A minibinder against aminodeoxychorismate lyase

The starting design was an 83-residue minibinder that laid its second and third helices against a surface made largely of loops on aminodeoxychorismate lyase from Agaricomycetidae. All structures and binding outcomes described here were predicted by computation, and none was measured.

Target sequence: MTTAEYELLLATRYDPLLERLGWNYDELRPSPFLLLRYHYDRLVAAVEQHGWREVAGLSYTTLKTAAQDAVSNAADNSARAYKVRITLSQSGTLTATATPTPPLAYDPTSPAFFKPNSDSGTLYGQVLAVTLDTQPTPTSLFTFTKTTRRQVYDDARSRAALPPVGATSSASSTLSEVILYNEHGAITEASVSNVAFYRSPHWITPRLSTGCLPGVLRRWMLEQGRIREAPDDDTFTLDNVKPGDWVLILNSVSGCRVGRIQEG

Starting design: MAKKFNADAAFQAIGKILAKHGVDLDEVLQDFIRPMLERIAKQDDPEVQRRRKEFFAEQLLRVTGSQDNPELRRRIEAALRAQ

Co-folded model of the target and the binder:
């Protein structure tokens, strides 16, 4: 039996629209699960990083079946789109749930084409109000991997007056985010998302060496050339990210969204 | 004053155009199309509304696998301007 008080975590989106977009494949077939293979790759890497030998043999088929079953067994089976949350315990228990989420209003990767100098800021919906944290979040195994041990992120959200992750969502929920920085002053990510800043004409994301989560959509966006990693010698900090700067907010449930840095 | 955009009329027009091009307007496409047309209808600024119509056409062509169909693009754009 496991003695770990935390589990490894992923959250993805199920949405039939994803099968039509021509880029979301699973074994060369369109998939309604957003980048599920990427989630599996990250989960397996996290198993190794946490030293969880008990579950080192987790197969993709097992994960995929759990995701499919969660959608099939969803309590509200009238919805078309779901947030699919999966946890893996050290003892090997894989728990998957599906809760309704608004269907995609556009290809969730399209906001990387947003041009701040010529496009309306609301082209892709409401612009997130994004603030910078007031205390550093030291990097650790629990920032470099996605787990249920999220106290540092919950603290950052509390400092920014945001509700805890998983609180009751509303029509206006998640219209705000907080950007974190590490013990060296380098901006890493947001509380539930990776970030990319507009530096004309490119979207630039902090490097993994800053200690941010290797996000699934972040990985895809880099592979497609939609965003670029910051150069080693040009790190984002509280001094060079200013109110009014444009930012992309990247996660594998909501996709890519446009935000703007607010006054602290 | 500019004429208000009629989202219901646009929805019907888009559906007819898609049908002629062999695309069924199933529930997935309806859930995609209707909110975007409502966002167009809510905009009073003509330039923002024009850009949202272009955005709609771009996204619709993507989700119907029709990015390389200039005739379909023209018909969609014309239908949006007419509403």

On binder helix 2, Val28 rested against the target's Pro16 and Leu17, Leu29 against Arg20, and Phe32 against Leu17, Ala105 and Tyr106. The binder's Glu27 and Asp31 formed salt bridges with target Arg80, and Asp26, in the preceding loop, paired with target Arg20.

From helix 3, Arg51 reached the target's Asp119 and Leu123, Arg52 hydrogen-bonded to Thr122, and Phe55 lay against Tyr106, Leu123 and Tyr124. Further along the binder, Gln59 met the target's Tyr106, Asp107 and Ser110, Arg62 paired with Asp107, and Val63 touched Leu17. Each step made one mutation in the reference, meaning the best design up to that point.

The first step, R51Q, scored above the starting design. The arginine had formed a salt bridge with target Asp119 and leaned on Leu123. The glutamine instead lay against Asp119 and hydrogen-bonded to the backbone of Ser118 and Ser120, while the binder's Val48 came to rest on Ser120. A shorter, neutral amide probably let helix 3 fit this target loop more closely, which could outweigh a charge pair. The variant became the reference.

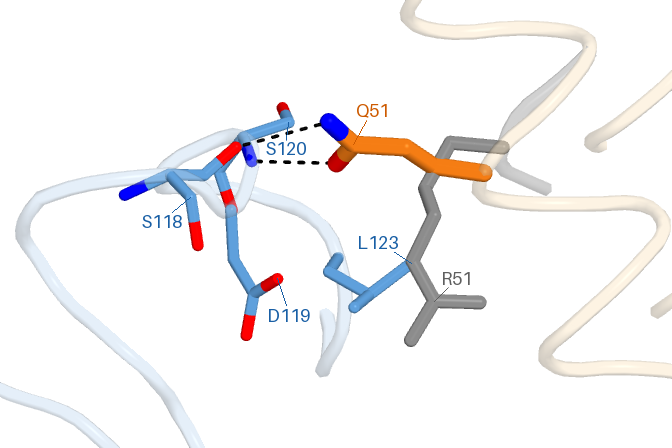
R51Q, with the old side chain in gray, the new one in orange, and target residues Ser118, Asp119, Ser120 and Leu123 in blue. Throughout, dashed lines are the polar contacts of just the one model drawn; the text follows the consensus of the predictions, so the two can differ.

Next came E27W, on helix 2, which scored above the reference. Glu27 had held target Arg80 by a salt bridge, whereas the tryptophan packed against that same residue. An indole offers a broad face to an arginine side chain, and with the binder's Asp31 already supplying a countercharge, that surface may have been worth more than another acid. Trp27 was carried forward along with Gln51.

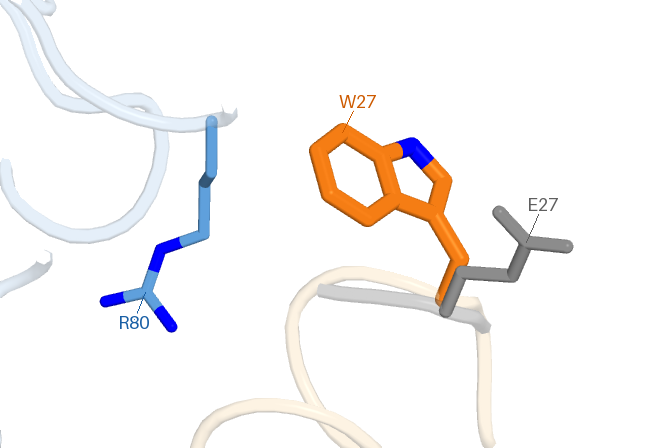
E27W beside target Arg80.

A57V, on helix 3, scored far below the reference and was dropped. Neither alanine nor valine made a lasting contact with the target, although the binder's Asp31 lost its packing against target Arg80. The contacts did not really explain so large a fall. Valine is β-branched and less comfortable in a helix, so it may have disturbed the binder's own fold.

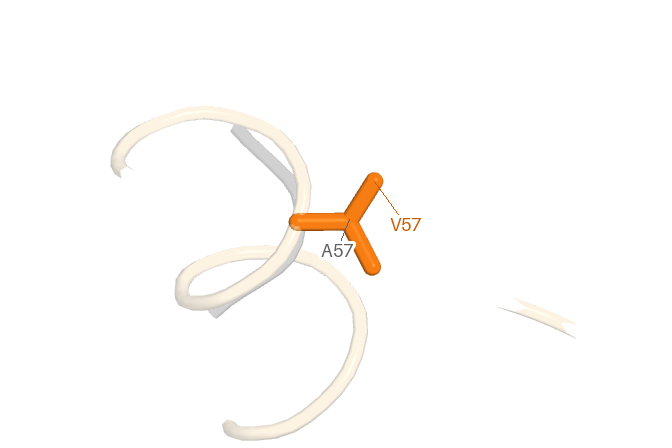
A57V, with no target residue near enough to be drawn.

With F32M, on helix 2, the design scored about level with the reference. The phenyl ring had spanned the target's Leu17, Ala105 and Tyr106, and methionine kept only Ala105. Elsewhere, however, binder Val28 picked up target Arg20, and binder Met36 reached Ala105. This additional packing plausibly made up for what the ring had provided. The reference kept Phe32.

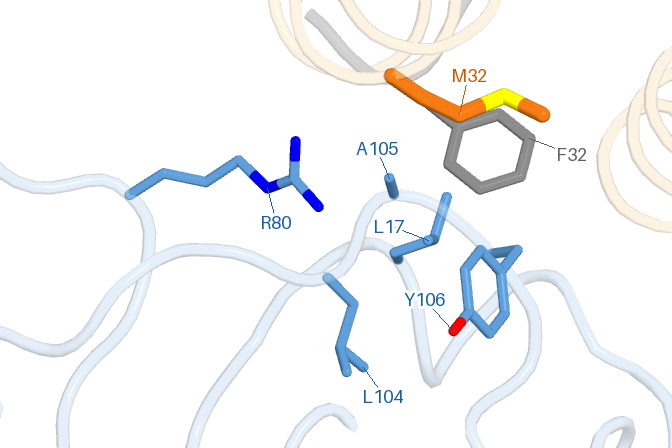
F32M among target residues Leu17, Arg80, Leu104, Ala105 and Tyr106.

Q51R restored the original arginine, now in the presence of Trp27, and scored far below the reference. The glutamine's hydrogen bonds to the target backbone at Ser118 and Ser120 disappeared, and the arginine only grazed Ser118 and Leu123, without recovering its salt bridge to Asp119. Binder Val48 also left Ser120, and binder Arg39 lost a hydrogen bond it had by then formed to the backbone of target Thr122. This supported the idea that the compact amide helped seat its neighbours along the loop. Gln51 stayed.

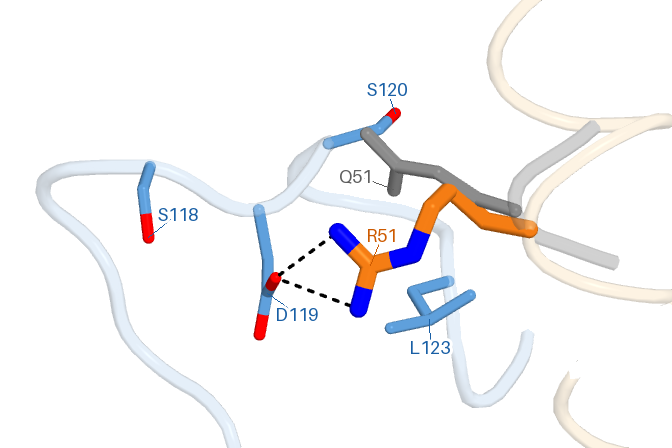
Q51R next to the target's Ser118, Asp119, Ser120 and Leu123.

Trimming a helix 2 side chain with L29A gave a design that scored far below the reference. Leucine had lain against target Arg20, which alanine could scarcely reach. Other contacts shifted too: binder Phe55 lost target Leu123, and binder Arg39 exchanged its backbone hydrogen bond at Thr122 for one at Tyr124. New packing by the binder's Val28 on Arg20 and Met36 on Tyr106 evidently did not compensate. Leu29, which seemed to help set the position of the whole binder, was retained.

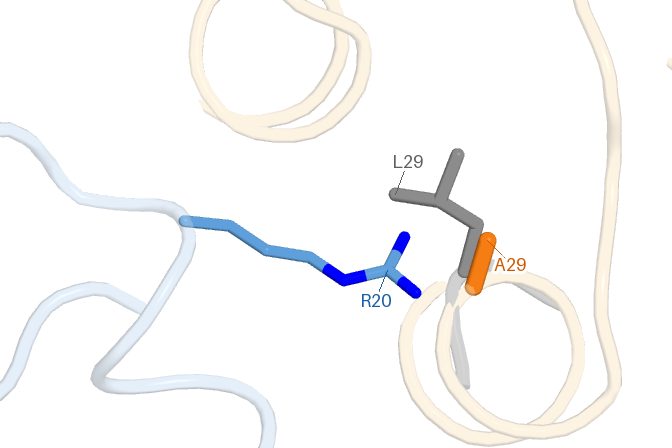
L29A beside target Arg20.

F55A, on helix 3, scored far below the reference. The phenylalanine had nestled among the target's Tyr106, Leu123 and Tyr124, and with alanine there the binder could no longer be placed reliably on the target. That left no new contacts to inspect, but a methyl group would presumably leave most of this aromatic and aliphatic patch uncovered. The mutation was discarded.

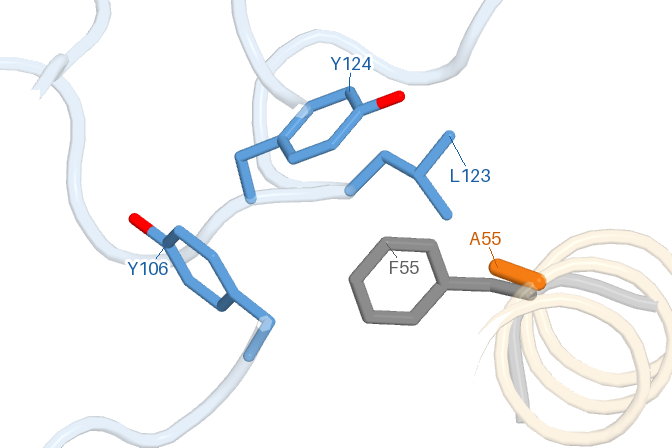
F55A laid onto the reference pose, with target Tyr106, Leu123 and Tyr124.

The next mutation, F32R, scored far below the reference and was not kept. Where phenylalanine had covered the target's Leu17, Ala105 and Tyr106, arginine yielded no trustworthy arrangement of the complex. Since methionine had been tolerated, losing the ring was unlikely to be the whole cause. More probably, a charged guanidinium group was too costly to bury against this largely nonpolar surface.

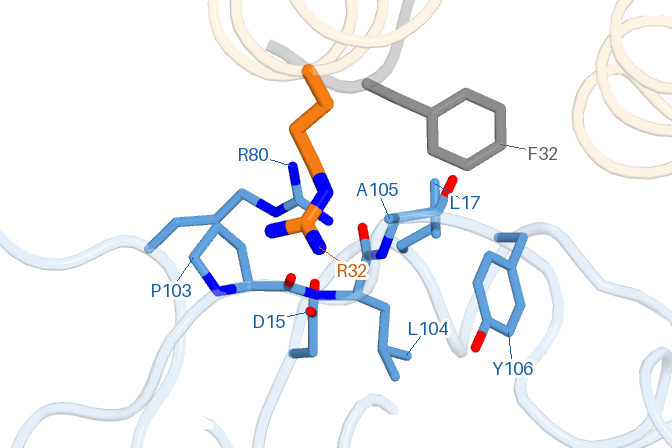
F32R superimposed on the reference pose, near target residues including Leu17, Arg80, Ala105 and Tyr106.

Q51N shortened the side chain by one methylene, and the variant scored far below the reference. Glutamine had reached the backbone of target Ser118 and Ser120, but with asparagine the predicted placement of the binder became uncertain. Taken with the arginine result, this suggested that the loop needed an amide presented at a particular distance from helix 3. The reference was unchanged.

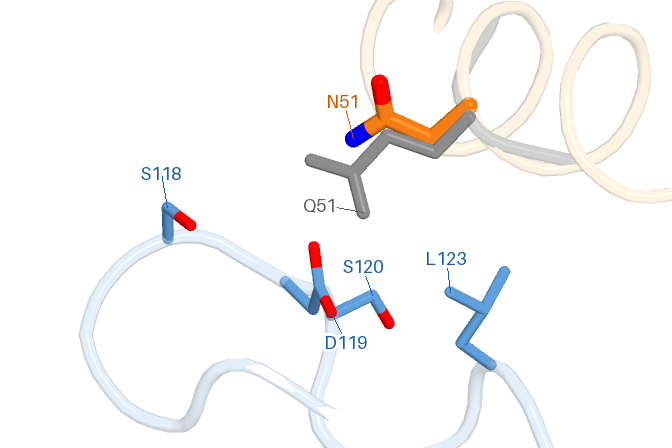
Q51N overlaid on the reference pose, with target Ser118, Asp119, Ser120 and Leu123.

On helix 2, R39P scored far below the reference and was set aside. Arg39 had hydrogen-bonded to the backbone of target Thr122 and Leu123, and the proline variant had no dependable binding mode. Proline cannot donate those bonds, and it also tends to kink a helix. Either effect could have been responsible, and this step did not separate them.

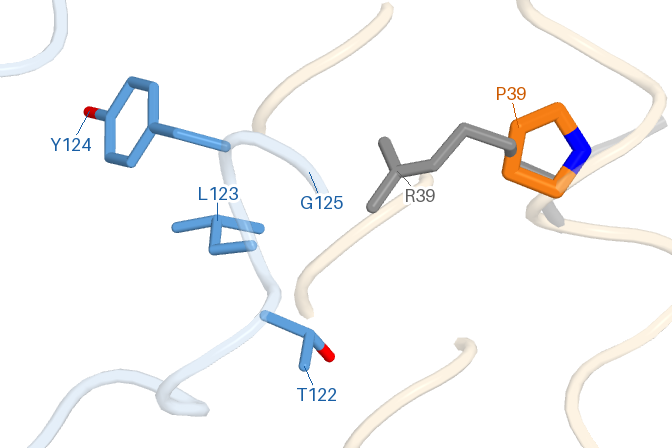
R39P placed on the reference pose, alongside target Thr122, Leu123, Tyr124 and Gly125.

L29E scored below the reference, though by less than the alanine had. The glutamate replaced leucine's packing against target Arg20 with a salt bridge. The binder's Arg52 gained a hydrogen bond to the backbone of target Thr122, and its Phe55 and Val63 reached Ser110 and Arg20, respectively. As with alanine, however, binder Arg39 lost Thr122 and Phe55 lost Leu123. Charge pairing appeared to be only a partial substitute for the shape of leucine, and Leu29 remained.

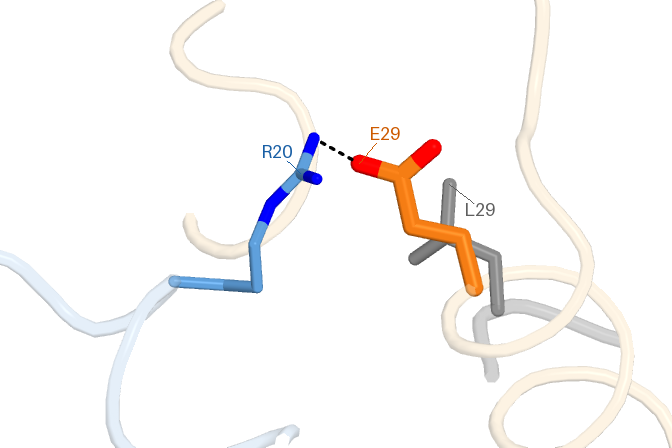
L29E next to target Arg20.

At the same position, L29Y scored far below the reference and was rejected. Unlike leucine, the tyrosine found no stable contact with Arg20 or any other target residue. Binder Trp27 now touched the target's Leu17 and Arg20, while binder Val28 came off Pro16 and Phe32 came off Leu17 and Tyr106. The bulky ring seemed to have displaced helix 2. Smaller, charged and larger replacements had thus all fared worse, pointing to a preference for a medium-sized aliphatic side chain.

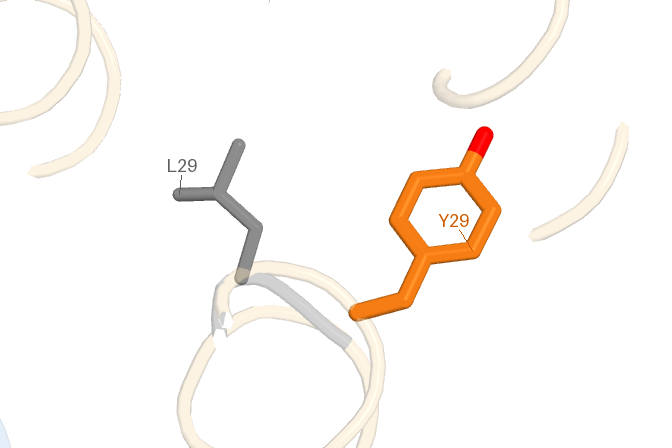
L29Y, with the earlier binder laid onto the new pose and no target residue close enough to be drawn.

Exchanging one aromatic residue for another, W27F scored below the reference. Tryptophan had rested on target Arg80, whereas phenylalanine made no persistent contact with the target. Aromatic character alone was apparently insufficient, and the larger, more electron-rich indole was probably better able to reach and hold the arginine. Trp27 was kept.

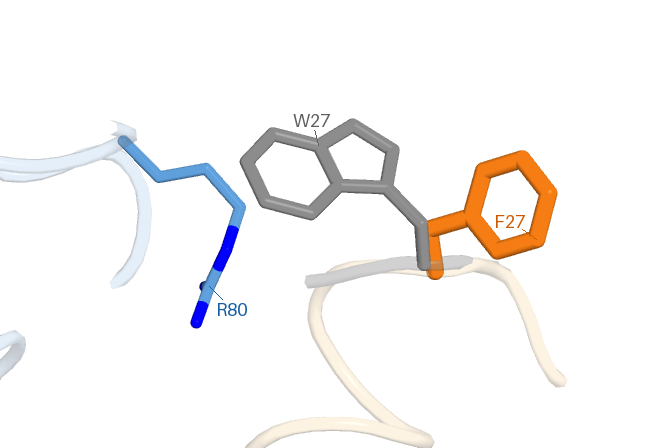
W27F beside target Arg80.

When D31N was made on helix 2, the design scored far below the reference. Aspartate had both packed against target Arg80 and formed a salt bridge with it. Asparagine kept no steady hold on the target, and binder Val28 also lost target Pro16. Because these side chains are nearly the same size, the missing negative charge was the likeliest cause. Asp31 stayed in place.

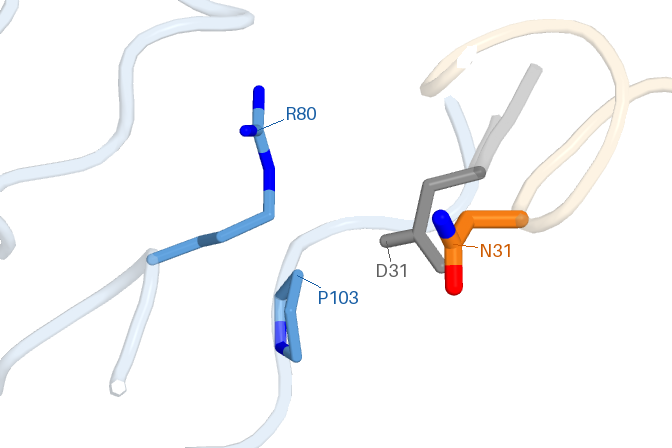
D31N with target Arg80 and Pro103.

F55I scored far below the reference and was not adopted. As with alanine, no reliable complex emerged once the ring that met the target's Tyr106, Leu123 and Tyr124 was gone. Isoleucine is strongly hydrophobic, so the position seemed to require more than that, most likely the reach and flat face of an aromatic ring.

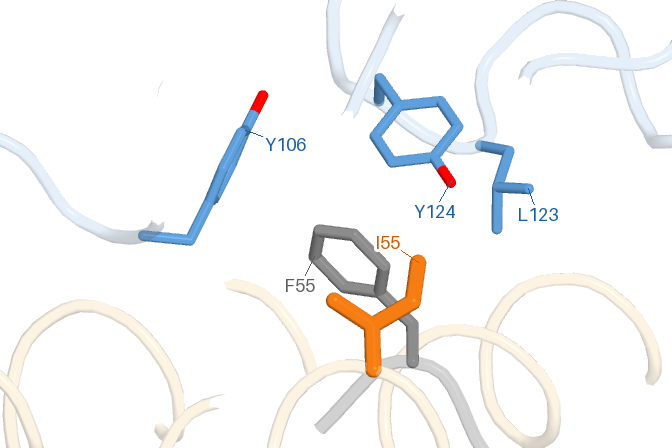
F55I laid over the reference pose, with target Tyr106, Leu123 and Tyr124.

The best design overall was E27W/R51Q, which scored far above the start and had a confidently predicted interface.

Final design: MAKKFNADAAFQAIGKILAKHGVDLDWVLQDFIRPMLERIAKQDDPEVQRQRKEFFAEQLLRVTGSQDNPELRRRIEAALRAQ

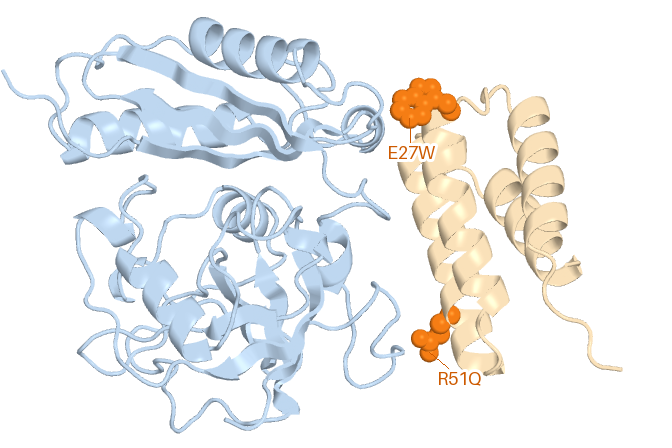
The whole final complex, with the target in pale blue, the binder in pale orange, and the E27W/R51Q side chains as orange spheres.

Taken together, the predictions favored a binder that held the target's loop from Ser118 to Tyr124 on one side and its Arg20 and Arg80 on the other. At the loop, they favored glutamine at binder position 51 for backbone hydrogen bonds, phenylalanine at 55 against Tyr106, Leu123 and Tyr124, and arginine over proline at 39. The target's arginines called for packing as well as charge: tryptophan at binder position 27 together with aspartate at 31 for Arg80, and leucine at 29 for Arg20. Position 32 suited a sizeable nonpolar side chain, either phenylalanine or methionine. The changes to avoid, on these predictions, were arginine or asparagine at 51, loss of the ring at 55, a smaller ring at 27, a neutral amide at 31, a positive charge at 32, a tiny, acidic or bulky residue at 29, and poor helix formers such as proline at 39 or valine at 57.